Researcher: The target is large ribosomal subunit protein bL21.

Target sequence: MIAVIRTGGKQYKVAEGDKIKVEKLALEAGSTLKLETLFVGDEKSVEVGMPVLEKAAVEAKILSHGRHDKVKGIKHKPKKRYLVRFGHRQPFTELEITKISA

Starting minibinder: GELDREMSLEEARRIFKEEVRRLLKEMPVEEEIREEAEFFAETVEEILERFARKGRKRIPRRALNKLMEAQKIILEDALETIERRRQ

Backbone model:
């Protein structure tokens, strides 16, 4: 069974057991939550929301919080006049999809 | 009924891709909208692949219609999100 969920203004295709990294959530690791679900389908049935499914549930567990890796920052070098670029590491929350029901 | 008529998985793919093209013509030309269309097209392909793995070579028109409706809803949701960010 495949679902499309929405969180942090982004959509993700998921199946049970998947691990995904989403925009950071203000919940502690080990917490569980239900995700807004736009679509659920498999070889037997297809259900679509308007835009969110009321009876479909995608449940997830928060595994951890972290920051994405970034290309190393470029230090300023006086002779070369390079642009100084600082690494930016976006915060994320890693989720495990524990249950998809329709 | 025509909704119960089955079609090949190849025909369903073709019809779905044509519908996505029609939907995108009616929407703003935005890279994010194109990306969301590709995202759900991958989901549709996986569902059709699951049909094939179960030995099913055909899909009911009703199921294809629901997939096309889902694509429309997902793109409309993405457009709303883009418009909110601009306000």
């Amino acid at each position: 069974m495949i679902a499309v969920i929405r969180t942090g203004g982004k959509q993700y295709k998921v199946a049970e057991g998947d691990k995904i990294k989403v925009e950071k959530l203000a919940l502690e690791a080990g917490s569980t939550l239900k995700l807004e679900t736009l679509f659920v389908g498999d070889e037997k049935s297809v259900e679509v929301g308007m835009p969110v499914l009321e009876k479909a549930a995608v449940e997830a567990k928060i595994l951890s919080h972290g920051r994405h890796d970034k290309v190393k920052g470029i230090k300023h070098k006086p002779k070369k006049r390079y642009l100084v670029r600082f690494g930016h590491r976006q915060p994320f929350t890693e989720l495990e999809i524990t249950k998809i029901s329709a | 009924g025509e909704l119960d008529r089955e079609m090949s998985l190849e025909e369903a793919r073709r019809i779905f891709k044509e519908e996505v093209r029609r939907l995108l013509k009616e929407m703003p030309v935005e890279e994010e909208i194109r990306e969301e269309a590709e995202f759900f097209a991958e989901t549709v392909e996986e569902i059709l692949e699951r049909f094939a793995r179960k030995g099913r070579k055909r899909i009911p028109r009703r199921a294809l219609n629901k997939l096309m409706e889902a694509q429309k809803i997902i793109l409309e949701d993405a457009l709303e999100t883009i418009e909110r960010r601009r306000q």

Modeller: Every structure and outcome here is computed, and none is measured.

Researcher: What does changing the binder's aspartate 77 to valine do?

Modeller: The variant ties with the starting design in silico, so that design remains the baseline. On helix 3, Val77 still touches target Arg6 but loses the salt bridge to it and the hydrogen bond to target Gln11. Those polar links seem dispensable here.

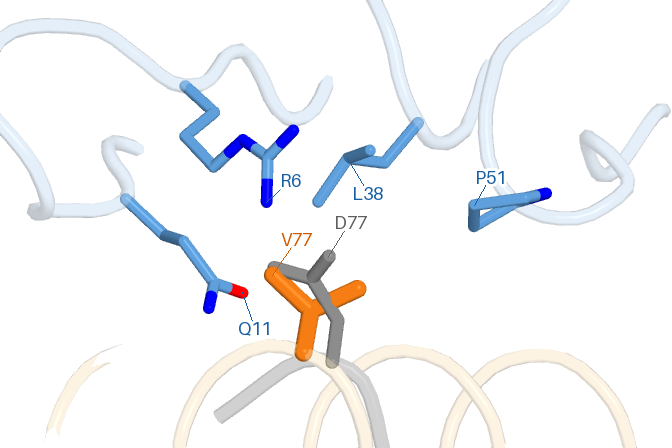
Aspartate 77 to valine, with the old side chain gray, the new one orange, and target Arg6, Gln11, Leu38 and Pro51 blue. Dashes in these pictures mark polar contacts in a single prediction; a bond that most other predictions lack is treated as absent in the text.

Researcher: How about threonine 43 to arginine, glutamate 46 to glutamine and arginine 56 to asparagine together?

Modeller: They underperform badly in silico, yielding no reliable bound structure. In the baseline, helix 2 meets target Lys13 through Thr43 and a salt bridge from Glu46, while loop residue Arg56 hydrogen-bonds to the backbone of target Glu43. Adding positive charge and removing negative charge beside Lys13 may repel it, but no single substitution can be blamed.

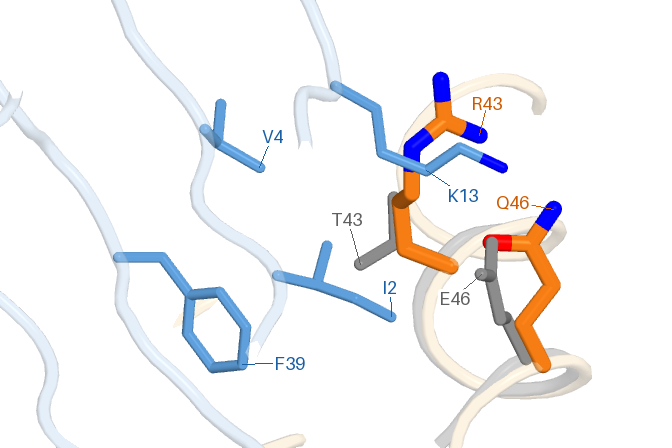
Threonine 43 to arginine and glutamate 46 to glutamine, overlaid on the baseline pose near target Ile2 and Lys13.

Researcher: And isoleucine 74 to glutamate?

Modeller: It underperforms by a wide margin, and the binder cannot be placed with confidence. Ile74, on helix 3, only grazes target Val4, Gln11 and Leu38. Burying a charge against that largely hydrophobic patch is probably costly.

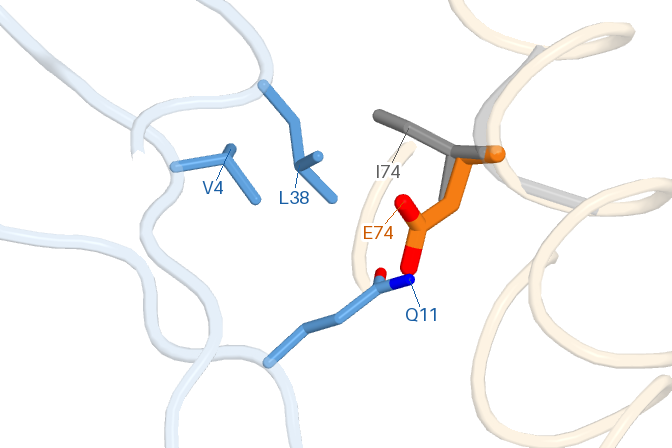
Isoleucine 74 to glutamate, overlaid on the baseline pose near target Val4, Gln11 and Leu38.

Researcher: What happens with alanine 63 to methionine?

Modeller: This variant strongly outperforms in silico and becomes the baseline. Ala63, on helix 3, makes no consistent contact, whereas methionine reaches target Ser45 and Val46. Binder Ile74 also settles against target Leu38. The long, flexible side chain likely fills space that alanine leaves empty.

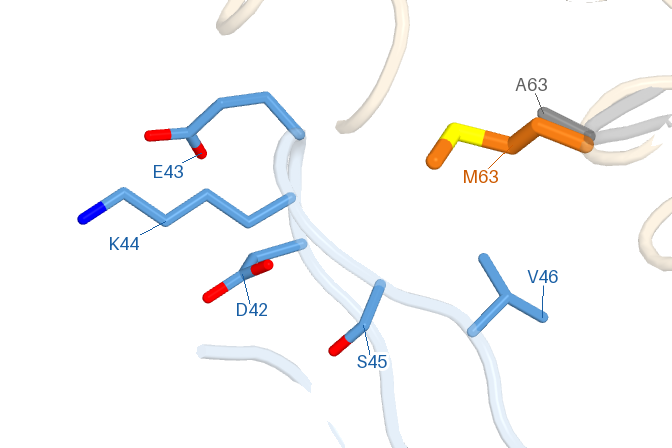
Alanine 63 to methionine beside target Asp42 through Val46.

Researcher: And the binder's phenylalanine 39 to asparagine?

Modeller: It performs about level with the baseline, which stays. The ring on helix 2 lies against target Val4, Gln11, Tyr12 and Lys13, and asparagine holds none of them. Binder Glu69 gains contact with target Val48, but the contacts don't really explain why the loss is tolerated.

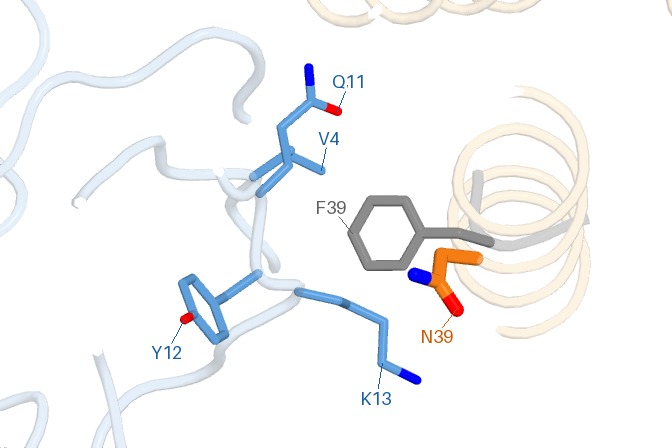
Binder phenylalanine 39 to asparagine, with target Val4, Gln11, Tyr12 and Lys13.

Researcher: What about isoleucine 74 to valine?

Modeller: Valine underperforms in silico. It keeps the backbone hydrogen bond to target Gln11 and the contact with Leu38, but no longer reaches Val4. Isoleucine's extra carbon appears to help cover this patch.

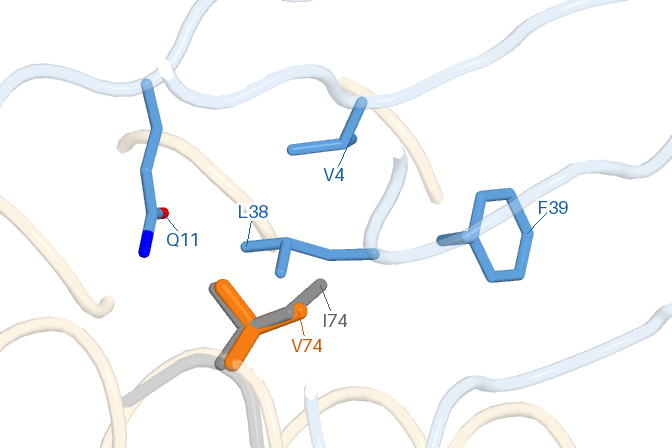
Isoleucine 74 to valine among target Val4, Gln11, Leu38 and Phe39.

Researcher: How does alanine 70 to tyrosine fare?

Modeller: In silico it underperforms severely. Ala70, on helix 3, rests against target Phe39 and Val48. Tyrosine also touches target Leu38 and Gly49 and hydrogen-bonds to the Leu38 backbone, but binder Phe40, Ile73 and Ile74 lose target Val4, Val48 and Leu38, respectively. The bulky ring probably wedges the surfaces apart.

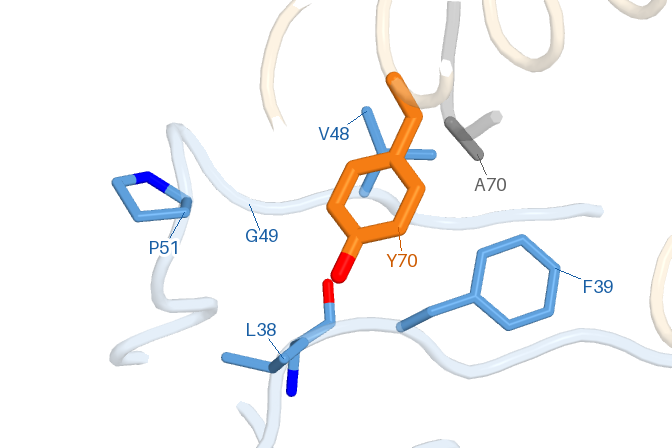
Alanine 70 to tyrosine, with target Leu38, Phe39, Val48 and Gly49.

Researcher: And phenylalanine 51 to methionine?

Modeller: Methionine outperforms the baseline in silico and is carried forward. Either side chain at this helix 2 position touches target Glu43, but binder Ile47 now also meets target Gly41. A flexible chain may let the helix sit more snugly than a rigid ring does.

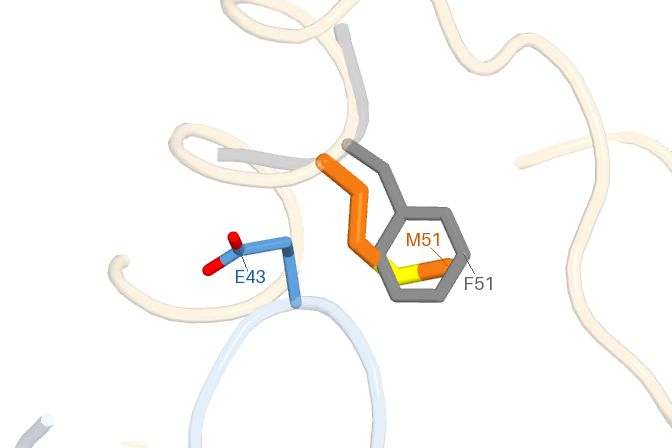
Phenylalanine 51 to methionine beside target Glu43.

Researcher: What does isoleucine 73 to valine do?

Modeller: It makes no clear difference, so the baseline stands. The shorter side chain on helix 3 still reaches target Val48 and Pro51, which seems sufficient, although binder Thr43 loses target Phe39 and binder Asp77 loses Pro51.

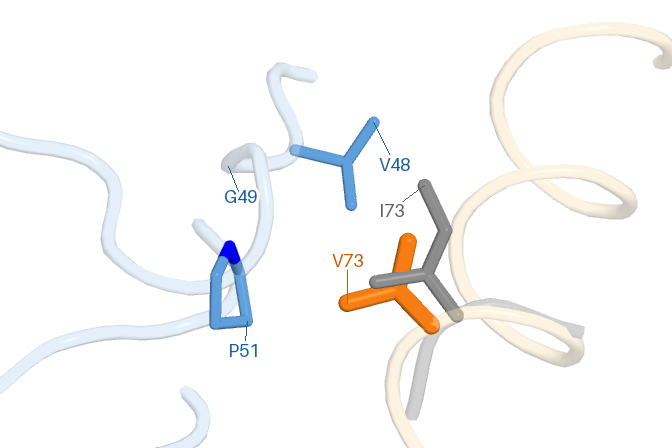
Isoleucine 73 to valine near target Val48, Gly49 and Pro51.

Researcher: And glutamate 36 to histidine?

Modeller: That is a tie in silico, leaving the baseline unchanged. Glu36, on helix 2, only brushes target Gln11, while histidine rests against it and forms a hydrogen bond. Binder Asp77 loses target Pro51, perhaps offsetting the gain.

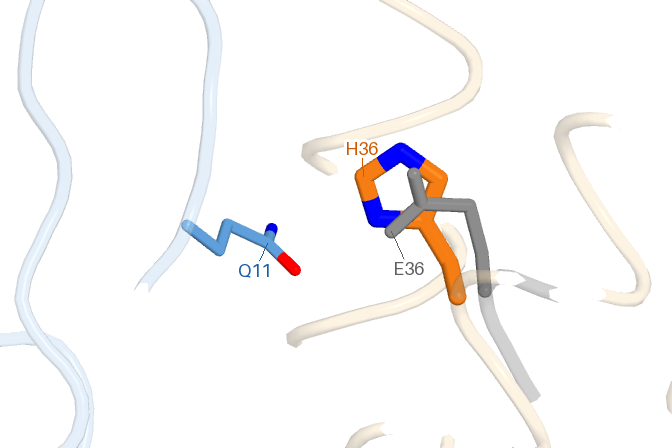
Glutamate 36 to histidine beside target Gln11.

Researcher: How about alanine 78 to threonine?

Modeller: The variant underperforms. Ala78, on helix 3, scarcely reaches target Gln11. Threonine hydrogen-bonds to it, but binder Met63, Ile73 and Asp77 lose target Lys44, Val48 and Pro51, respectively. The branched side chain may shift the helix, costing more than the bond returns.

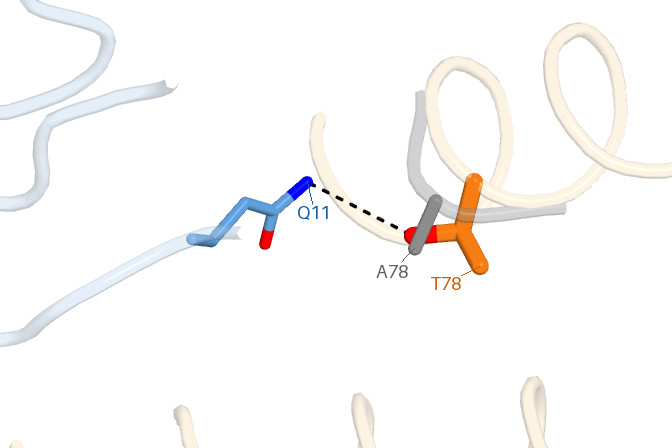
Alanine 78 to threonine beside target Gln11.

Researcher: What comes of glutamate 69 to leucine?

Modeller: It roughly matches the baseline and does not replace it. Glu69, on helix 3, has no regular partner, whereas leucine makes hydrophobic contact with target Val48. Binder Ile73 gains target Met50, but binder Ile47 and Asp77 lose target Gly41 and Pro51, so the changes may cancel.

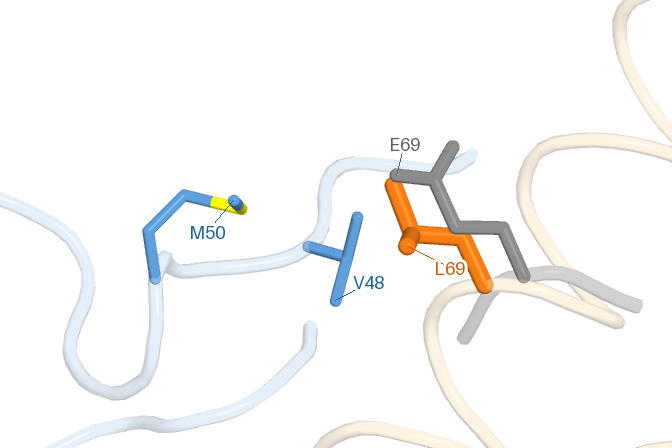
Glutamate 69 to leucine near target Val48 and Met50.

Researcher: And glutamate 36 to histidine, glutamate 69 to leucine and isoleucine 73 to valine in one variant?

Modeller: Together they outperform in silico, and all three enter the baseline. His36 rests on target Gln11, Leu69 adds contact with target Val48, and Val73 retains Val48 and Pro51. Binder Asp77 trades Pro51 for target Leu38, while binder Thr43 and Ile47 lose target Phe39 and Gly41. Each substitution is neutral alone, so small benefits may add up, though the contacts don't show how.

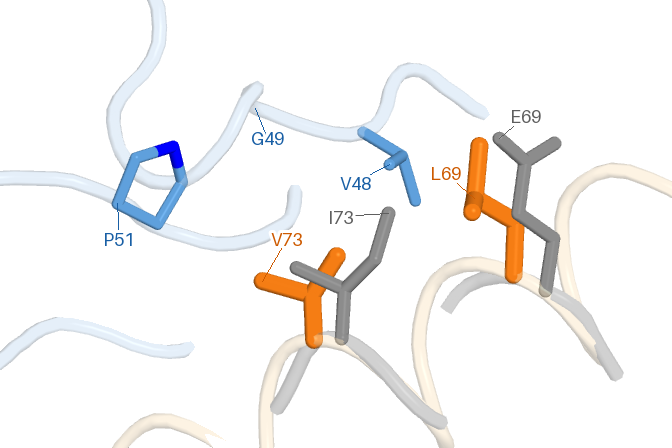
Isoleucine 73 to valine and glutamate 69 to leucine, with target Val48, Gly49 and Pro51.

Researcher: What about arginine 56 to lysine, lysine 66 to leucine and alanine 70 to valine?

Modeller: This combination underperforms heavily in silico. Lys56 lacks arginine's hydrogen bond to the backbone of target Glu43. Leu66, on helix 3, keeps target Val46 but forfeits the salt bridge to Glu47. Val70 touches target Phe39 and Val48 as alanine does. Binder His36 gains a hydrogen bond to target Gln11, and binder Asp77 loses target Leu38. Lost polar links, crowding at position 70, or both could be responsible.

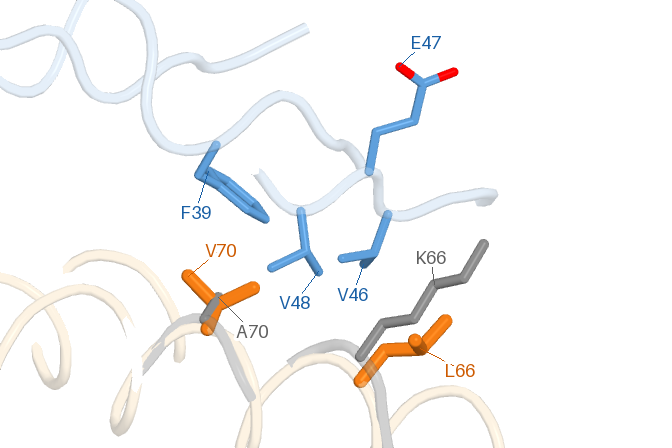
Alanine 70 to valine and lysine 66 to leucine, with target Phe39, Val46, Glu47 and Val48.

Researcher: And alanine 70 to glycine?

Modeller: The two come out about even, and alanine stays. Glycine loses target Phe39 and only skims Val48, but binder Ile47 gains target Gly41, and binder Ile74 closes on target Gln11 and Leu38. This position seems to tolerate lost bulk much better than added bulk.

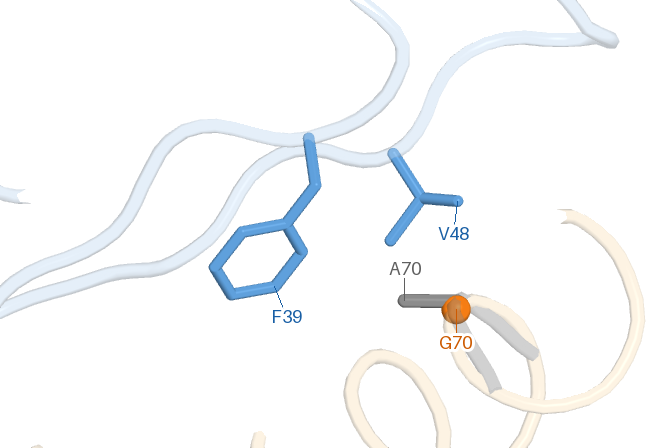
Alanine 70 to glycine near target Phe39 and Val48.

Researcher: How do leucine 67 to phenylalanine, isoleucine 74 to lysine and arginine 85 to leucine fare?

Modeller: They greatly underperform the baseline in silico. On helix 3, position 67 switches from target Phe39 to Val46, Lys74 hydrogen-bonds to target Gln11 but loses Val4, and Leu85 gives up a faint contact with target Gly9. Despite new contacts with target Gly41 and Met50, binder Lys66 loses its salt bridge and binder Asp77 loses target Gln11 and Leu38. A charge at 74 is a plausible cause, given the glutamate result, but it is not isolated here.

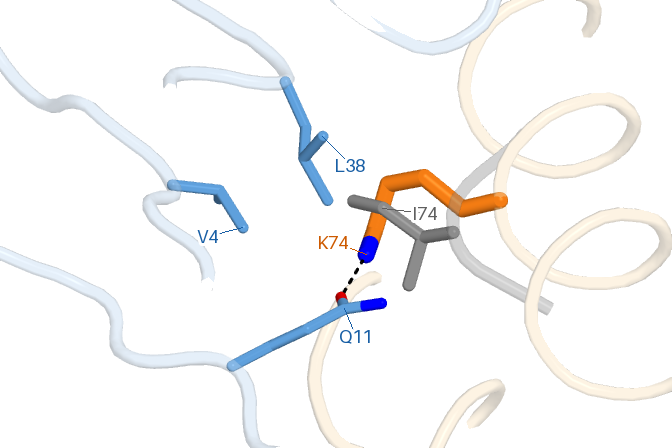
Isoleucine 74 to lysine, with target Val4, Gln11 and Leu38.

Researcher: Which design is best overall?

Modeller: The one carrying His36, Met51, Met63, Leu69 and Val73. It far outperforms the start in silico, and its interface is predicted with confidence.

Final sequence: GELDREMSLEEARRIFKEEVRRLLKEMPVEEEIREHAEFFAETVEEILERMARKGRKRIPRRMLNKLMLAQKVILEDALETIERRRQ

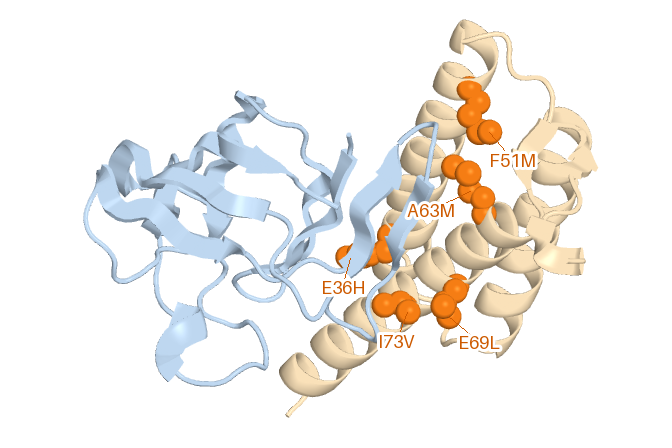
The final complex, with the target pale blue, the binder pale orange and the substituted side chains as orange spheres.

Researcher: What does this target want from a binder?

Modeller: The predictions favor two helices covering the hydrophobic strand residues of the target, notably Val4, Leu38, Phe39, Val46 and Val48. On the binder, the clearest preferences are a long methionine at 63, a flexible methionine at 51, isoleucine at 74 and small residues at 70 and 78. His36, Leu69 and Val73 help as a group. Binder Phe40, Ile47 and Leu67 surround target Phe39, while the binder's own Phe39 is replaceable despite its broad contact.

The predictions also favor keeping binder Glu46, Arg56 and Lys66 paired with target Lys13, Glu43 and Glu47, though that evidence comes only from combined substitutions. They weigh against a charge or a shorter side chain at 74, a bulky ring at 70, and new hydrogen bonds that come at the expense of packing elsewhere.